The target is a transcription regulator PadR N-terminal domain-containing protein, and the binder is an 82-residue minibinder.

Target sequence: MKAETLRGNLEGMLLSVLEPGELHGYAVIEELKRRSGDAINLPTGTVYPALHRLEAAGLVGSEWSRHNGRRRRNYYLTAAGRRALADKRTAWREVSSVISVVLGGEA

Starting binder: ELKEGDKIKVMVYFDEDEKGEDRYHLFLFVNDELKVSVKLPPSVTSVTVEVEGNTFDIKDIKDDSEIDVIVYVNPGETIELQ

The target's site has a helical part, with Y26, T44, G45, Y48, P49 and H52, and a strand part, with W64, Y75 and the arginines R70 through R73. All structures here, and all verdicts on binding, come from computation rather than measurement. Substitutions are always in the binder, and each mutant is compared with its parent, the best design so far.

If the D22T mutant were made, would it lose grip on the target? Yes, its grip is predicted to loosen. Binder D22, on strand 2, forms a salt bridge with target R70. Threonine is uncharged and only grazes that arginine, and a backbone hydrogen bond from binder G20 to it also disappears. Losing the charge pair is the likely cost, and the parent stays.

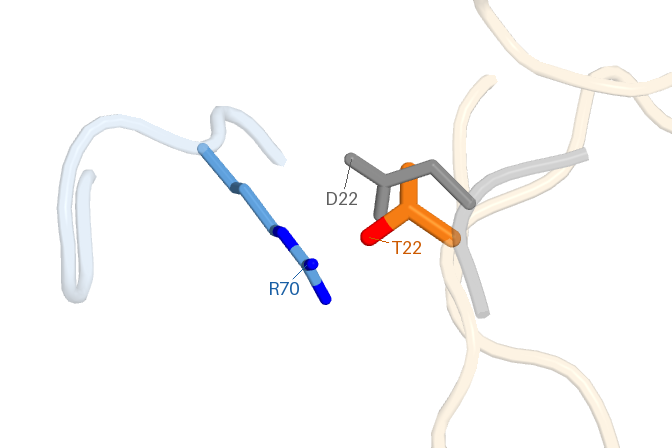
D22T beside target R70, with the old side chain in gray, the new one in orange and the target in blue. In every panel, a dashed line is a polar contact in that particular model; some don't hold up in repeat predictions, and the text doesn't count them.

Is D17Q likely to be harmful to binding? Yes, it is predicted to be harmful. On strand 1, glutamine rests against target Y26, which aspartate only brushed. However, the binder shifts, and despite new contacts elsewhere, its M11 leaves target P49 and its F14 leaves target W64 and R71. The local gain apparently does not pay for the rearrangement.

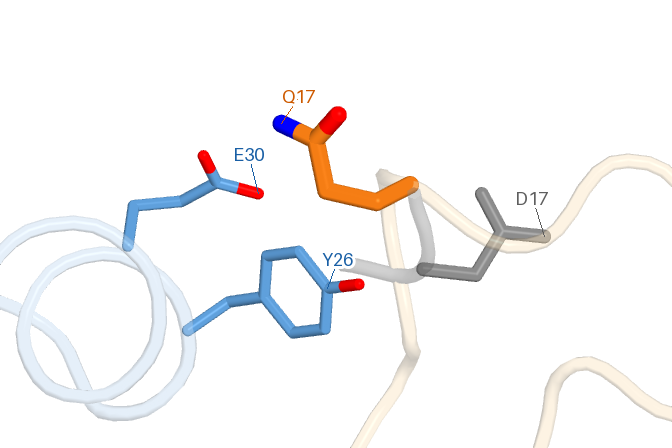
D17Q with target Y26 and E30.

Is the E18D mutant predicted to be the better binder here? Yes, it is predicted better. This loop residue keeps its charge but shortens, exchanging packing against target Y26 for a backbone hydrogen bond to it. Binder F14 moves from target W64 and R71 to R70, and binder D22 gains a hydrogen bond to target H67. The shorter side chain may let the loop settle more comfortably. E18D is carried forward.

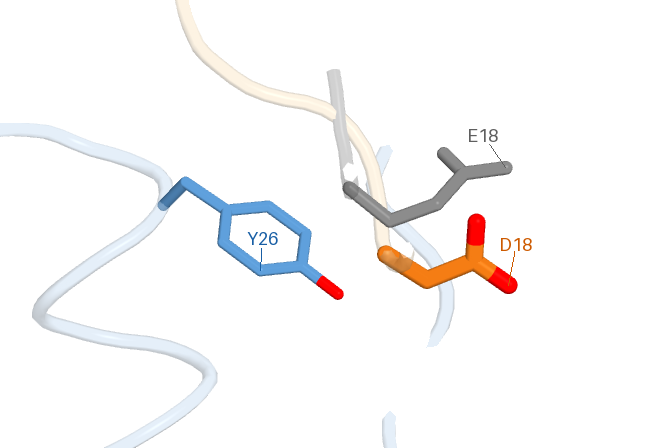
E18D with target Y26.

Weaker or stronger: the binder with E16K? Much weaker, by prediction. Binder E16, on strand 1, lies against target Y26, while lysine scarcely reaches it. The binder moves, and its D15 loses hydrogen bonds to target H24 and the backbone of G25. Turning a negative charge positive plausibly suits this arginine-rich site poorly.

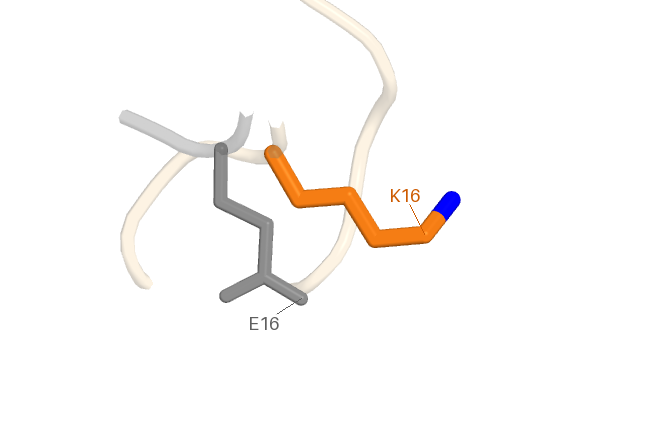
E16K, with the old binder laid onto the new pose and no target residue close enough to draw.

Would ordering D17Y give me a better binder than I have now? No, a far worse one is expected. Binder D17 has only a glancing contact with target Y26, and with tyrosine there the complex cannot be modelled reliably. Both glutamine and tyrosine add size and remove a negative charge, so either property could matter.

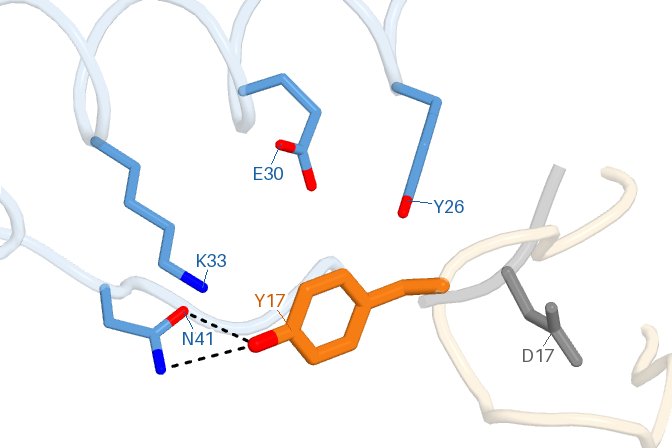
D17Y with target Y26, E30, K33 and N41.

Where does the mutant with E1S, D15H and E66V land relative to the parent? Above it, in the prediction. Binder position 1, in a loop, has no lasting target contact either way. H15, on strand 1, keeps the packing on target Y26 but gives up aspartate's hydrogen bonds to target H24, Y48 and the backbone of G25 and Y26. On strand 6, V66 lies against target W64 and R73, whereas glutamate hydrogen-bonded to target H52.

The binder also repositions, its Y13 gaining a hydrogen bond to target Y75 and its K9 meeting target H52. The new placement may outweigh the lost bonds, but this mutant cannot assign credit to any one substitution. It becomes the parent.

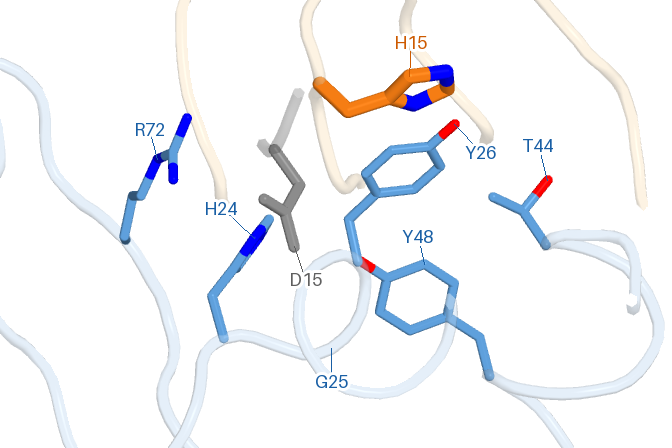
D15H with target H24, G25, Y26, T44, Y48 and R72.

Would a mutant carrying Y13L, D63Q and D64Q lose grip? Yes, its modelled grip loosens greatly. Leucine on strand 1 still meets target Y48 and R73, but lacks tyrosine's hydroxyl and loses target Y75. In the loop, Q63 gives up a hydrogen bond to the backbone of target R71, and Q64 keeps only part of aspartate's bonding. Removing negative charges beside the arginines may also hurt, though the causes cannot be separated.

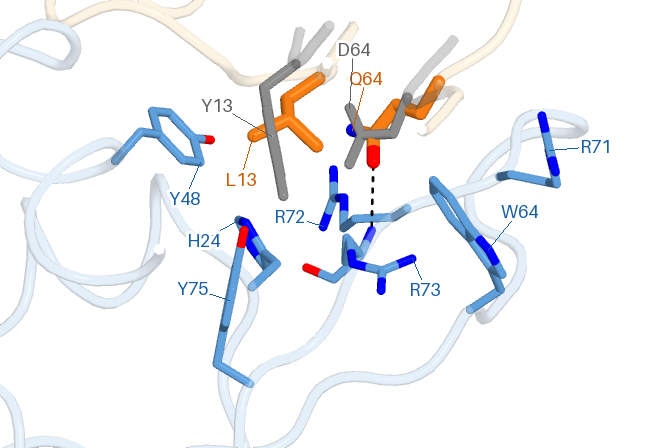
D64Q and Y13L with target Y48, W64, R71, R72, R73 and Y75.

Is E16K likely to harm binding in the current parent? Yes, the prediction is that it does. Neither glutamate nor lysine now touches the target steadily, so direct contacts do not explain the result. Elsewhere, binder Y13 leaves target R73 and binder D64 loses its hydrogen bond to target H24. Longer-range repulsion from the arginines would fit both tests of this substitution.

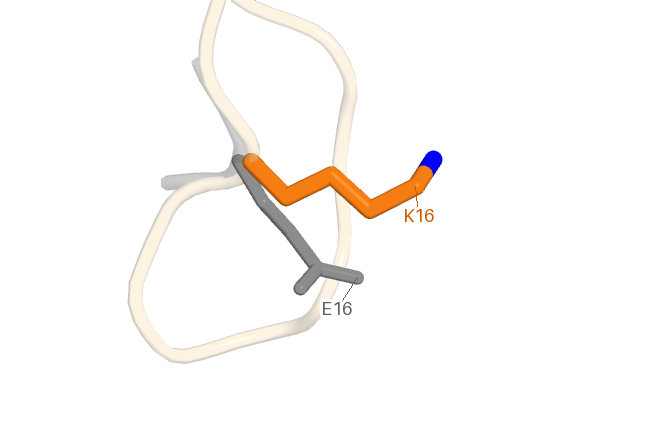
E16K, with no target residue near enough to be drawn.

Is the mutant with M11V, Y13F and Y24H predicted to be the better binder? No, it is predicted far worse, with no dependable placement on the target. In the parent, binder M11 rests on target H52, while binder Y13 and Y24 hydrogen-bond to target Y75 and R70, respectively. The substitutions shorten the methionine and remove both hydroxyls, and any of these changes could be responsible.

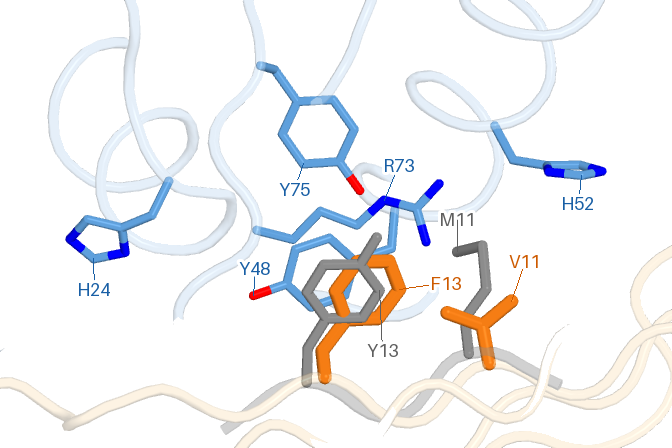
Y13F and M11V with target H24, Y48, H52, R73 and Y75.

Weaker or stronger: the binder with Y13L, D22S and H25G? Computed to be much weaker. The binder slides, and its L13 meets target H52 instead of Y48, R73 and Y75. Binder S22 trades the salt bridge with target R70 for a hydrogen bond to the backbone of R71. On strand 2, glycine has no side chain to replace histidine's packing and hydrogen bond with target T44. The damage may well be shared.

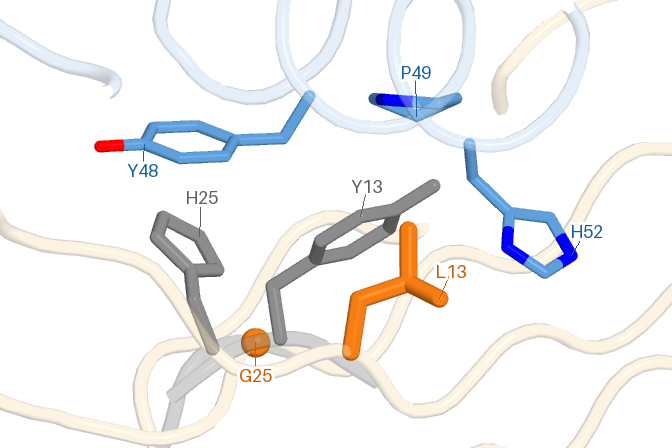
Y13L and H25G with target Y48, P49 and H52, the old binder laid onto the new pose.

Would ordering D22W give me a better binder? No, it is predicted to give a far worse one. Tryptophan forfeits the salt bridge with target R70 and merely skims target H67 and N68. Binder Y24 loses its hydrogen bond to the same arginine. Neither small threonine nor bulky tryptophan can stand in for aspartate, which suggests that the charge matters.

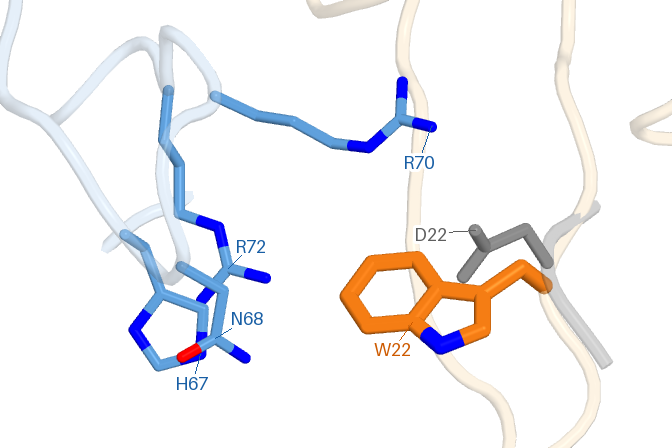
D22W with target H67, N68, R70 and R72.

Where does the mutant with D22S, Y24F and F29V land relative to the parent? Far below it in the prediction, and its binding position is uncertain. On strand 2, it removes both the carboxylate and the hydroxyl that hold target R70, along with the ring that lies against target H52. Both parts of the site probably suffer, but the individual costs are unknown.

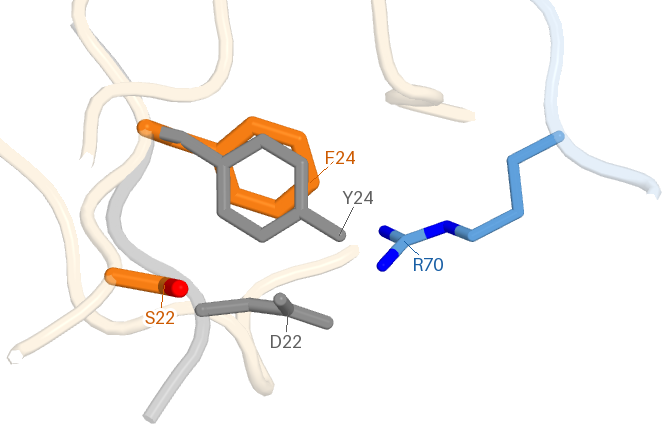
D22S and Y24F with target R70, the mutant laid onto the earlier design's pose.

If the V66E mutant were made, would it lose grip? No, its grip is expected to tighten. Like valine, glutamate packs against target W64 and R73, and its carboxylate adds a salt bridge to R73. This likely outweighs the hydrogen bonds lost elsewhere, to target H52 and H24. The mutant becomes the parent.

The substitution restores the starting residue, now with different partners. It also implies that the earlier gain came from D15H, E1S or both, with D15H the likelier source because it touches the target.

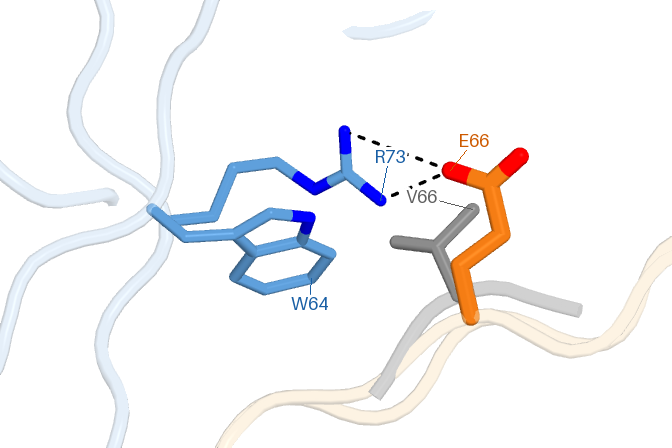
V66E with target W64 and R73.

Is F14I likely to be harmful to binding? Yes, it is predicted to be very harmful, and no convincing complex emerges. Binder F14, on strand 1, packs against target R70 and R72. An aromatic face pairs well with arginine's flat, charged end, and branched isoleucine probably cannot supply that interaction despite being hydrophobic.

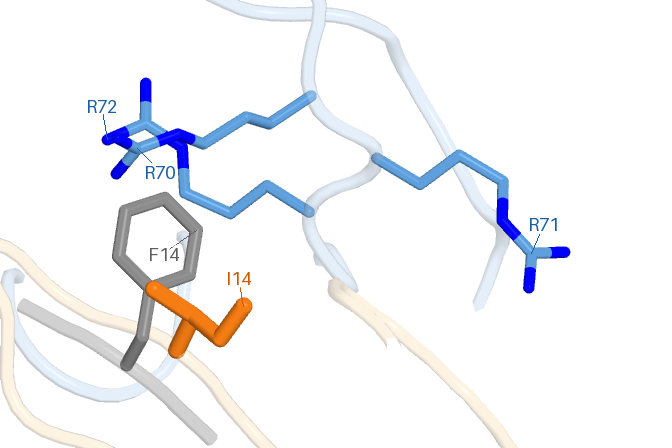
F14I with target R70, R71 and R72.

Is the mutant with F14L, S37L and E66D predicted to bind better? No, it is predicted far worse and cannot be placed with confidence. Leucine removes the ring at binder position 14 and adds bulk on strand 3, where S37 just brushes target G45. Aspartate shortens the acid that reaches target R73. The ring loss is a suspect, given F14I, but is not isolated here.

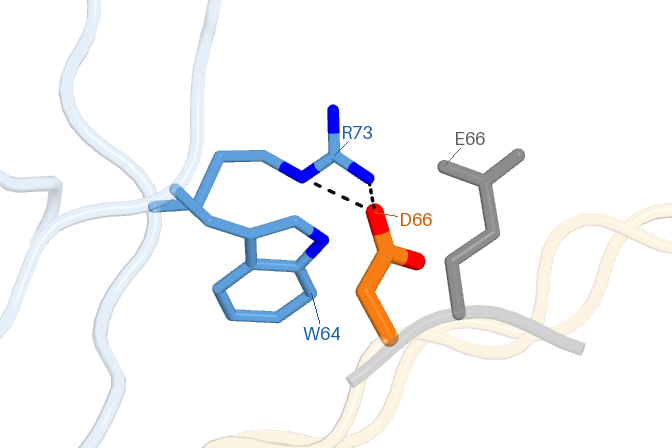
E66D with target W64 and R73.

Weaker or stronger: the binder with F29S? Much weaker in the computation, with no trustworthy bound arrangement. Binder F29 lies against target H52. Small, polar serine probably cannot cover that histidine, and it may also destabilize the binder's own sheet.

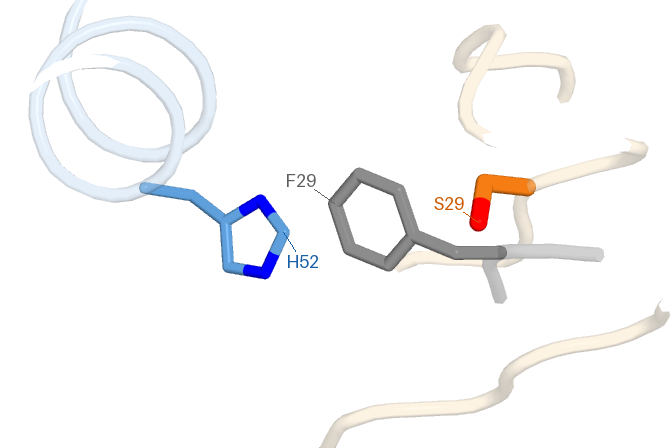
F29S with target H52.

Would ordering K62N improve on what I have now? No, a much worse binder is predicted. The backbone of binder K62, in a loop, hydrogen-bonds to target R70, whereas asparagine keeps no stable contact. Neighbouring binder D63 loses its bond to the backbone of target R71, and binder F14 leaves target R72. Since the lost bond at position 62 uses the backbone, the effect is probably indirect, through loop shape.

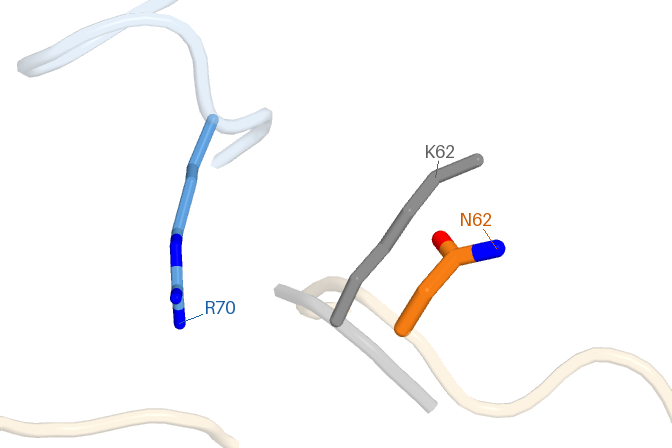
K62N with target R70.

Where does the mutant with D22N, L34M and K39F land relative to the parent? Far below it, as modelled. On strand 3, methionine packs on target P49 as leucine did, and phenylalanine is as marginal at target T44 as lysine was. Asparagine resembles aspartate in shape but is neutral, and it loses the salt bridge with target R70. That fits the other results at binder position 22, although the accompanying substitutions may contribute.

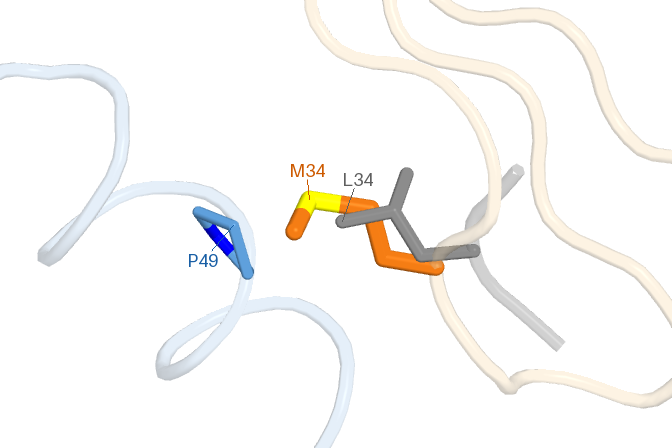
L34M with target P49.

The best design overall is the V66E mutant, which differs from the start by E1S, D15H and E18D. It is predicted to bind far better than the starting design, with a confidently modelled interface.

Final binder: SLKEGDKIKVMVYFHEDDKGEDRYHLFLFVNDELKVSVKLPPSVTSVTVEVEGNTFDIKDIKDDSEIDVIVYVNPGETIELQ

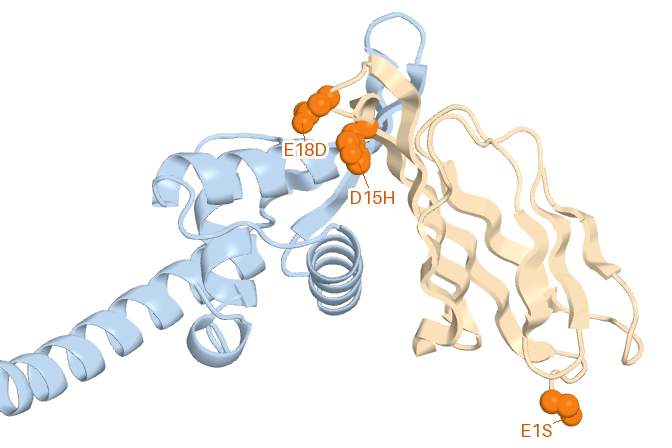
The whole final complex, with the target in pale blue, the binder in pale orange and side chains that differ from the start as orange spheres.

For the target's arginine-rich strand region, the predictions favor acids and aromatic rings. Binder D22 pairs with target R70, supported by the hydroxyl of binder Y24, and binder E66 pairs with target R73 while resting on W64. Binder F14 lays its ring against target R70 and R72. The binder loop of K62, D63 and D64 follows this stretch with hydrogen bonds that largely involve backbone atoms, so its shape appears worth preserving.

For the helical part, the predictions favor broad packing with a few polar contacts. Binder F29, M11 and K9 cover target H52, binder F27 and L34 meet target P49, and binder H15 rests on target Y26. Binder Y13 and H25 flank target Y48 and hydrogen-bond to target Y75 and T44, respectively, although these binder residues are changed only in combinations.

On the binder, the predictions favor aspartate over glutamate at position 18. They argue against removing the charge at 22, losing the rings at 14 or 29, placing lysine at 16 or asparagine at 62, and replacing D17 with a larger neutral side chain.